Editing a nanobody against a nuclear transport factor 2 family protein

A tryptophan on a short helix is the landmark of this site on a nuclear transport factor 2 family protein from Bacteroidota. In the starting model, all three CDR loops of the nanobody gathered around it. Every structure and binding change described here came from computation, and none was measured.

Target sequence: MTDNEIKEQLDGMLTMVHNGEILEAIDKYYHDELVTQEGVNGEPLVGGKKAYLEGYKEFLENMSRVTTFKGTPGLTGVNVSTIGWELDFDNKLPQWGTVNFNELAVQEWKDGKIYRETYFYKPE

Starting nanobody: QVQLQESGGGLVQAGGSLRLSCAVSGSLGSKNVTGWYRQAPGKQREFVASILSDGKKNYRDSVKGRFTISRDNAKNTVYLQMNSLKPEDTAVYYCNAAELYIHDDPWLREYWGQGTQVTVSS

Here is the predicted structure of the unmutated complex.
């Protein structure tokens, strides 16, 4: 995909996410063989998009209400894109309270879909 | 392998103070929380206090203003300073740690210590 085609797909996906259609956006824009990974040395999640959706649905249902879910597009290239994800939630597990995530996601595209997404967090 | 070891429990009179320590061996992921639960005889385990990797702290309402959680990163140790202790604070206190991996399965990993007894006499 060209960077312009990727920008158009990301705009559509982010519109869905910002409207609260998070699981639907993943289902529409992510490849069936999706690979997610924490940093370059993490173990990839096995089981593709189906496994990722099941885990993420469980997280969203059990952690409590999401108060912020925002994606800011970064650089795009041929079959590559980046997004800065901001997530705030109150959770049902009292030891966590209000949690925020600030992460950079690097995305690789295949067959017009997001095939790999790798996440980077600020070191603690 | 993350392991948690509590210390500092004991017997104290009402109005007294104790400091619990939780030594953490191993490394926790970047989005983590360490803290304390307690369980009195015949009751369910209940949350007491926690400190997140970013330094945010949470407390059970009944201990706010009496208990203070803190962390010494050099010693990889979390402390619970318990002041103005009451008989209802009597319980086994468990150190607990958890890690969030929101893009993984499981998205939550938990670790528990063995517990330390705190007894507050009236």
């Amino acid at each position: 995909m060209t960077d312009n085609e990727i920008k158009e797909q990301l705009d559509g996906m982010l519109t869905m996410v910002h409207n609260g259609e998070i699981l639907e956006a993943i289902d529409k824009y992510y490849h069936d063989e999706l690979v997610t990974q924490e940093g370059v040395n993490g173990e990839p999640l096995v089981g593709g998009k189906k496994a990722y959706l099941e885990g993420y649905k469980e997280f969203l249902e059990n952690m409590s209400r999401v108060t912020t879910f925002k994606g800011t597009p970064g650089l795009t290239g041929v079959n590559v894109s980046t997004i800065g994800w901001e997530l705030d939630f109150d959770n049902k597990l009292p030891q966590w309270g209000t949690v925020n995530f600030n992460e950079l996601a690097v995305q690789e595209w295949k067959d017009g879909k997001i095939y790999r997404e790798t996440y980077f967090y600020k070191p603690e | 392998q993350v392991q948690l070891q509590e210390s500092g429990g004991g017997l104290v009179q009402a109005g007294g103070s104790l400091r619990l320590s939780c030594a953490v061996s191993g490394s926790l992921g970047s989005k983590n929380v360490t803290g304390w639960y307690r369980q009195a005889p015949g009751k369910q385990r209940e949350f007491v206090a926690s400190i997140l990797s970013d330094g945010k702290k949470n407390y059970r309402d009944s201990v706010k203003g009496r208990f203070t959680i803190s962390r010494d990163n050099a010693k990889n140790t979390v402390y619970l300073q318990m002041n103005s202790l009451k008989p209802e604070d009597t319980a086994v206190y468990y150190c607990n740690a958890a890690e969030l991996y929101i893009h993984d399965d499981p998205w939550l990993r938990e670790y528990w210590g063995q517990g330390t007894q705190v007894t507050v006499s009236s």

Numbering runs sequentially along each chain, without an antibody scheme. The binder's Val33, Leu52, Ala98, Leu100 and Leu108 packed against that tryptophan, target Trp96, while binder His103 reached a polar patch at target Tyr52, Glu103 and Tyr119. Each step edited the parent, meaning the best design so far.

Step 1, Asn32Ser/Asp104Asn/Asp105Tyr, gave a predicted gain and became the parent. In CDR3, binder Asp105 had sat near the like charge of target Glu58. The tyrosine hydrogen-bonded to that glutamate and lay along the helix at target Ala51, Glu54 and Gly55. Binder Asn104 added a hydrogen bond to the backbone of target Glu43, while position 32 stayed peripheral. Removing negative charge from a loop facing glutamates plausibly helped, though no edit was tested alone.

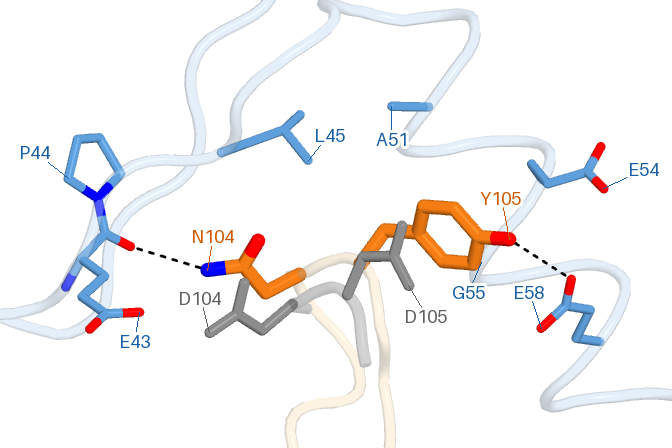
Binder Asp105Tyr and Asp104Asn near target Glu43, Glu54 and Glu58, with old side chains gray, new ones orange and target residues blue. Only one of the repeated predictions is pictured each time, with dashes for its possible hydrogen bonds; the text goes by what most predictions agree on, which may be fewer bonds.

Step 2, Ser30Pro/Tyr105Asp, left predicted binding about level, so the parent stayed. Binder Pro30 in CDR1 packed on target Tyr121, which the serine had only grazed. The restored aspartate gave up most of the tyrosine's helix contacts and again faced target Glu58. The two effects may have cancelled, or both may have been small.

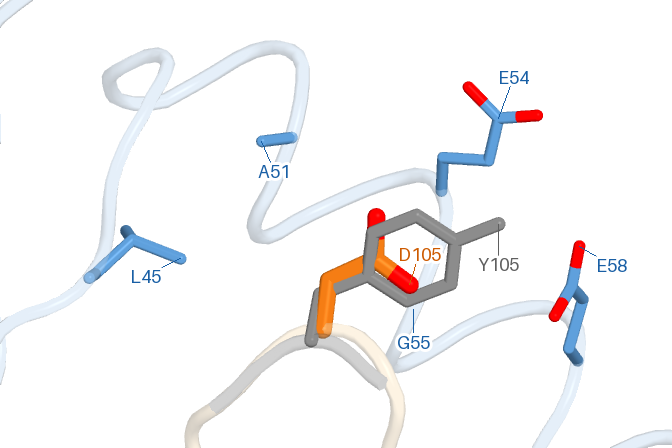
Binder Tyr105Asp beside target Ala51, Glu54, Gly55 and Glu58.

Step 3 tried Lys31Met/Asp54Ile, and the result was a large predicted loss. In the parent, binder Lys31 packed on target Val99 and Phe101, hydrogen-bonded to the backbone of target Asn100 and formed a salt bridge with target Glu124. Binder Asp54 in CDR2 bonded to that glutamate through its own backbone. The variant could not be placed reliably, leaving the cause unresolved.

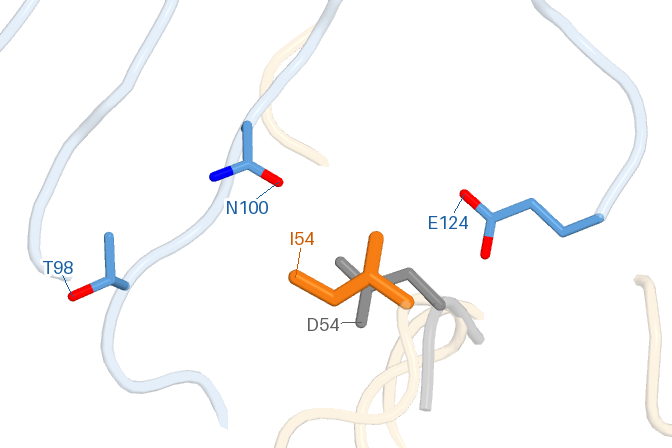
Binder Asp54Ile near target Thr98, Asn100 and Glu124, with the variant laid onto the parent's pose.

Step 4, Tyr101Phe/Ile102Val/His103Lys, brought a predicted loss. Binder Phe101 moved from target Glu38 toward Gly55, Tyr56 and Phe59, while the shorter Val102 lost the isoleucine's hold on target Phe59 and Phe101. Binder Lys103 formed a salt bridge with target Glu103 but lacked the histidine's hydrogen bonds to target Tyr52 and Tyr119. A charge pair may have been a poor substitute for that network.

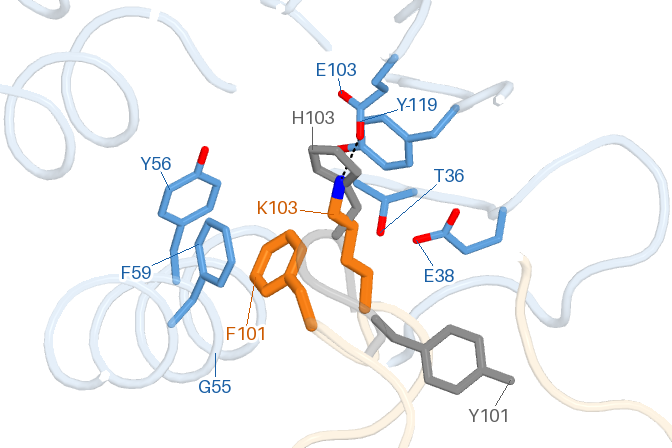
Binder His103Lys and Tyr101Phe among target Glu38, Phe59, Glu103 and Tyr119.

A predicted loss also followed step 5, Ser32His/Asp54Ser. Binder position 32 still only brushed target Trp96, and Ser54 kept the backbone bond to target Glu124. Binder Lys31 slipped off target Val99, but that had also happened in step 2 with no net cost, so the contacts do not explain this result.

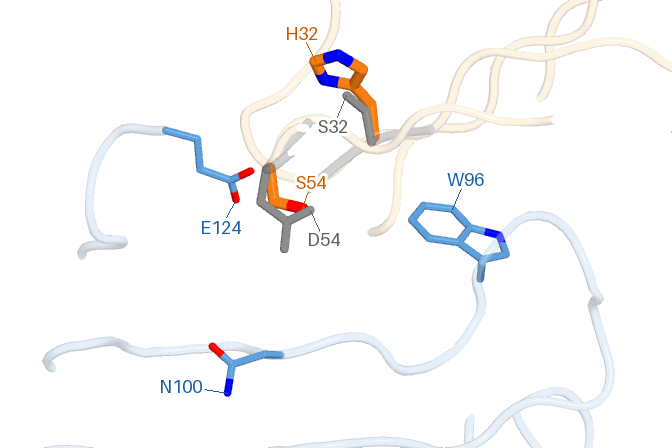
Binder Asp54Ser and Ser32His with target Trp96, Asn100 and Glu124.

Step 6, Asn96Arg/Tyr101Asn, produced a large predicted loss, and no dependable pose emerged. Binder Asn96, at the base of CDR3, had hardly touched target Gln95, and binder Tyr101 had rested on target Glu38. A bulky arginine could have disturbed the loop's footing, or the aromatic ring could have been missed.

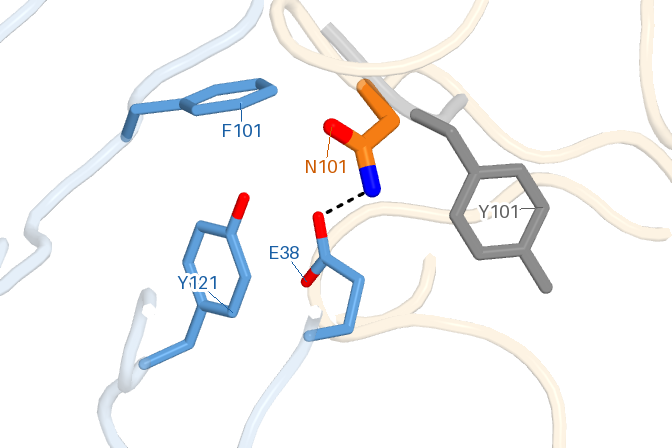
Binder Tyr101Asn with target Glu38, Phe101 and Tyr121.

With Ser32Gly/Tyr105Phe in step 7, the predicted loss was again large. Lacking the hydroxyl, binder Phe105 made no hydrogen bond to target Glu58 and shifted toward target Tyr52 and Tyr56. Binder Lys31 and Asp54 both lost their links to target Glu124. Since aspartate at 105 had been tolerated in step 2, the missing hydrogen bond seems an insufficient explanation. The shifted ring or a looser, glycine-bearing CDR1 may have contributed.

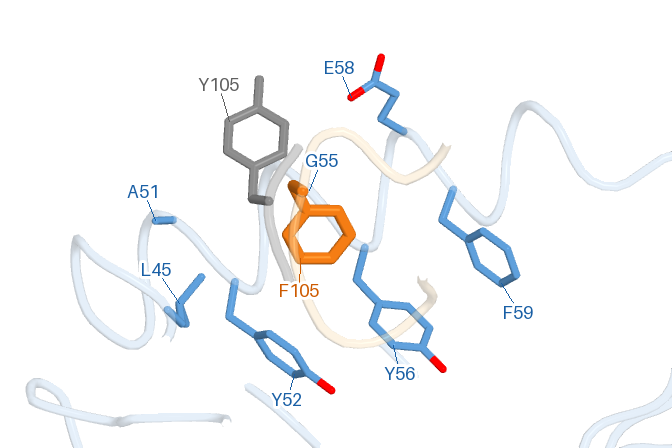
Binder Tyr105Phe beside target Tyr52, Gly55, Tyr56 and Glu58.

Step 8 combined Ser50Asn/Ser53Asn/Glu99Met for a large predicted loss. In the parent's CDR2, Ser50 fitted against target Gln95 and bonded to its backbone, and Ser53 bonded to target Glu124. Binder Glu99 made little contact. With no trustworthy pose for the variant, crowding of Gln95 by the larger Asn50 is only a guess.

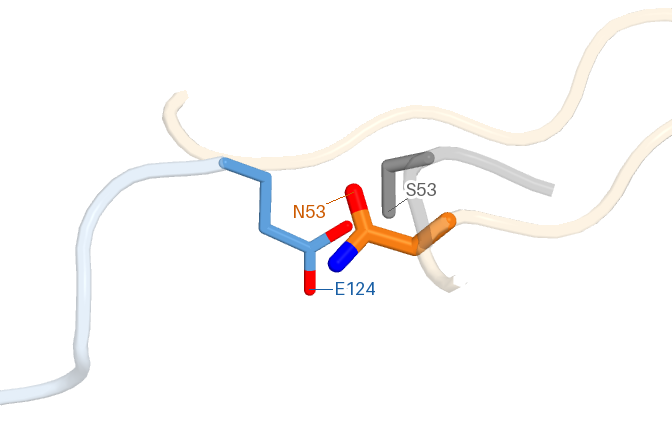
Binder Ser53Asn near target Glu124, with the variant laid onto the parent's pose.

Step 9, Lys31Met/Ser50His/Arg109Leu, likewise ended in a large predicted loss and an uncertain pose. The edits removed the side chains behind two salt bridges, binder Lys31 to target Glu124 and binder Arg109 to target Glu43, and put a ring where Ser50 had met target Gln95. Met31 and a larger residue at 50 had each appeared in an earlier loss, but never alone.

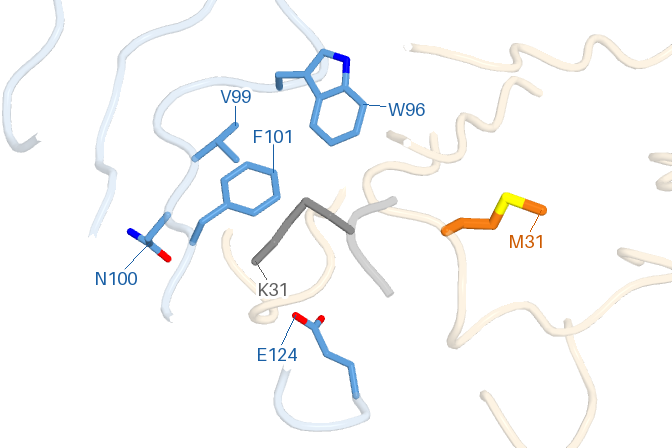
Binder Lys31Met near target Val99, Phe101 and Glu124, with the variant laid onto the parent's pose.

Leu52Asp/Tyr101Arg, in step 10, came out as a large predicted loss. Binder Leu52 had packed on target Trp96, whereas the aspartate found no stable partner, and nearby binder Ser53 and Asp54 let go of target Glu124. Binder Arg101 traded packing on target Glu38 for a salt bridge with target Glu43. Replacing a greasy neighbor of the tryptophan with a carboxylate, which prefers water, was probably costly.

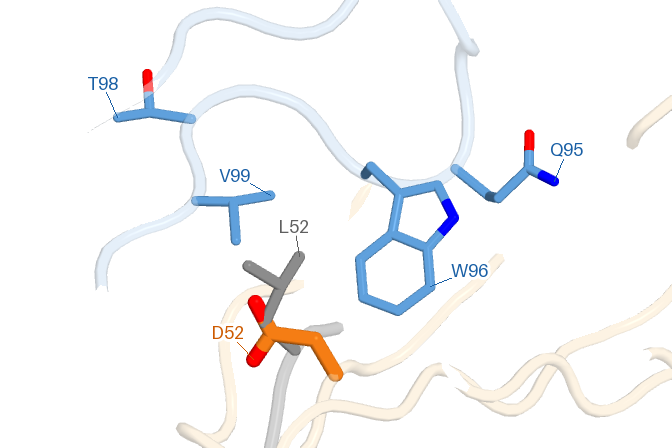
Binder Leu52Asp beside target Gln95, Trp96, Thr98 and Val99.

Step 11, Ser53Tyr/Tyr105Arg, made no appreciable predicted difference, and the parent was kept. Binder Arg105 formed salt bridges with target Glu54 and Glu58, a natural match for that acidic helix. Binder Tyr53 gave up the bond to target Glu124 and took over contacts with target Val99 and the Asn100 backbone. Binder Lys31 lost those same contacts and its salt bridge, so the changes may have balanced out.

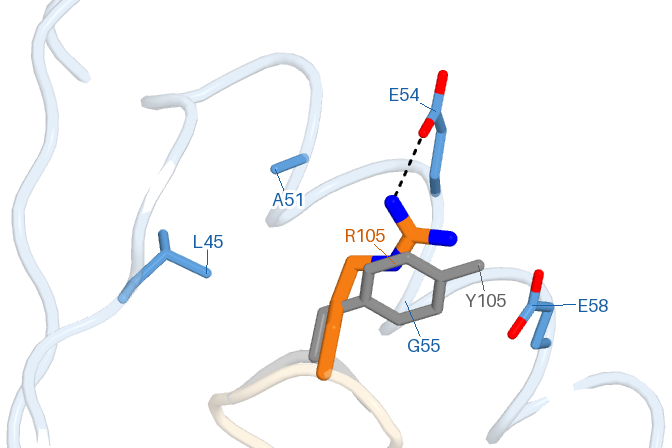
Binder Tyr105Arg beside target Ala51, Glu54, Gly55 and Glu58.

Step 12 made Tyr101Lys/Asn104Ser and registered a predicted loss. Binder Lys101 paired with target Glu38 where the ring had packed, but Ser104 dropped the asparagine's bond to the backbone of target Glu43. Binder Tyr105 also came away from target Glu58. The new salt bridge apparently did not make up for a less well seated loop.

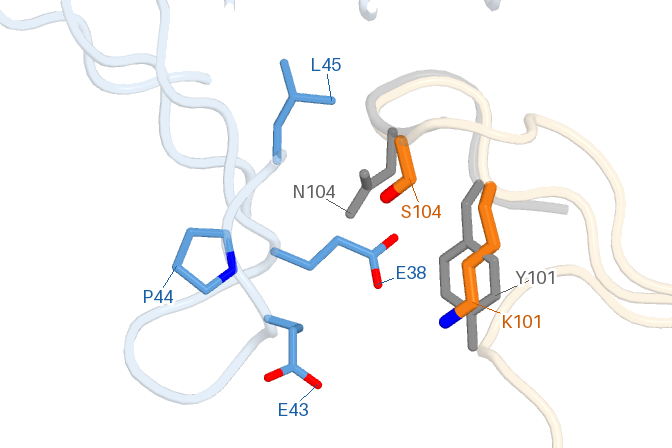
Binder Asn104Ser and Tyr101Lys with target Glu38, Glu43, Pro44 and Leu45.

For step 13, Lys31Arg/Leu100Thr/Ile102Trp, the prediction was a loss. Binder Arg31 switched its salt bridge to target Glu103, and Trp102 reached target Leu87 and bonded to Glu103 as well. However, binder Thr100 kept only target Trp96, where leucine had also covered target Phe59 and Phe101. Binder His103 and Asn104 lost their bonds to target Thr36 and Glu43. A small polar residue in the aromatic cluster, with a bulky one nearby, may have unsettled CDR3.

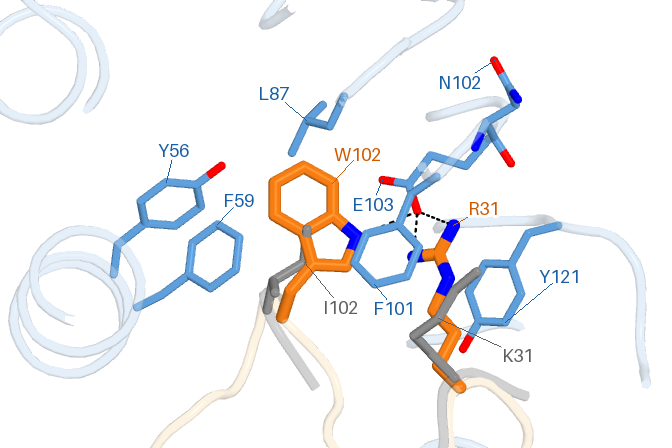
Binder Ile102Trp and Lys31Arg among target Phe59, Leu87, Phe101, Glu103 and Tyr121.

Step 14, Ser30Pro/Leu100Met, delivered a predicted gain and became the new parent. Binder Pro30 again packed on target Tyr121, this time with Tyr105 retained. Binder Met100 kept target Trp96 and Phe101 and exchanged Phe59 for Val99. A flexible, nonpolar methionine should suit this cluster, and proline may have steadied CDR1, but their shares cannot be separated.

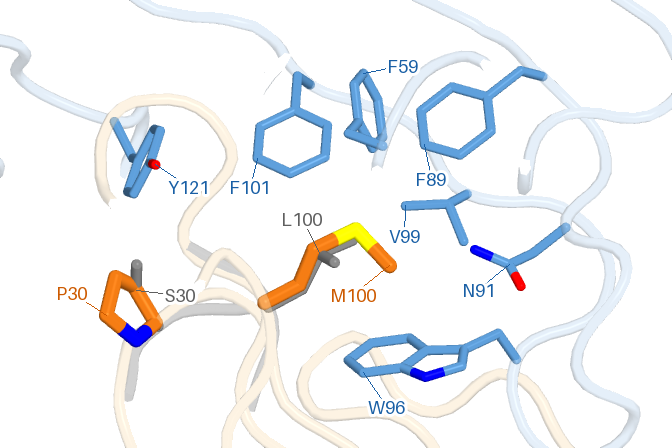
Binder Leu100Met and Ser30Pro with target Phe59, Trp96, Val99, Phe101 and Tyr121.

Step 15, Lys31Leu/Ile102Pro, yielded a predicted gain and was carried forward. Binder Leu31 surrendered the lysine's salt bridge and hydrogen bond and packed on target Phe101 and Tyr121. Binder Pro102 held target Phe59 but not Phe101, and Met100 shifted onto target Phe59. The lysine's polar contacts were therefore dispensable in this setting, perhaps because leucine covered the aromatic rings well while proline stiffened CDR3.

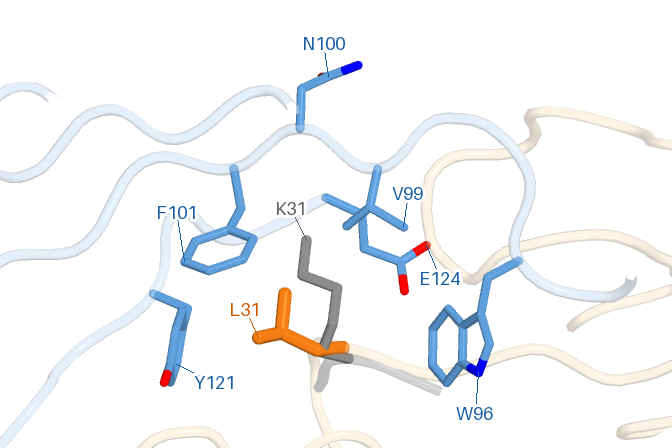
Binder Lys31Leu with target Val99, Phe101, Tyr121 and Glu124.

That design was the best overall, with a confidently modelled interface and a large predicted gain over the start. It carried Ser30Pro/Lys31Leu/Asn32Ser/Leu100Met/Ile102Pro/Asp104Asn/Asp105Tyr.

Final nanobody: QVQLQESGGGLVQAGGSLRLSCAVSGSLGPLSVTGWYRQAPGKQREFVASILSDGKKNYRDSVKGRFTISRDNAKNTVYLQMNSLKPEDTAVYYCNAAEMYPHNYPWLREYWGQGTQVTVSS

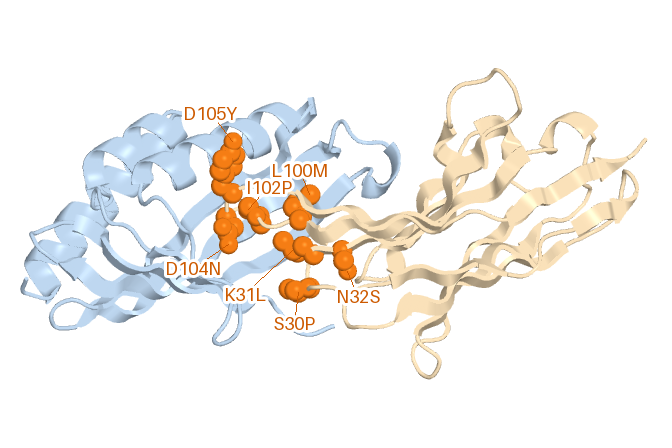
The final complex, with the target pale blue, the binder pale orange and side chains that differ from the start as orange spheres.

The predictions favor nonpolar cover for the target's aromatic residues. Binder Val33, Leu52, Ala98, Met100 and Leu108 surrounded target Trp96, Met100 and Pro102 met target Phe59, and Pro30 and Leu31 covered target Tyr121, with Leu31 also on target Phe101. Target Gln95 was held by hydrogen bonds from binder Tyr37, Ser50 and Asn58, and binder Phe47 packed alongside.

On the acidic side, the predictions favor hydrogen-bonding side chains: binder His103 for target Tyr52, Glu103 and Tyr119, and binder Asn104 for the backbone of target Glu43, whose charge paired with binder Arg109. Binder Tyr105 and Trp107 lay along the helix bearing target Glu58, and arginine at 105 also appeared tolerable.

Since every edit was tested in company, the cautions are tentative. The predictions argue against a carboxylate at binder 52, a small polar residue at 100, a larger residue at 50, and replacing Ser32 or Tyr101. They also discourage trading packing or hydrogen bonds for salt bridges, because no variant that introduced a new positive side chain gave a predicted gain.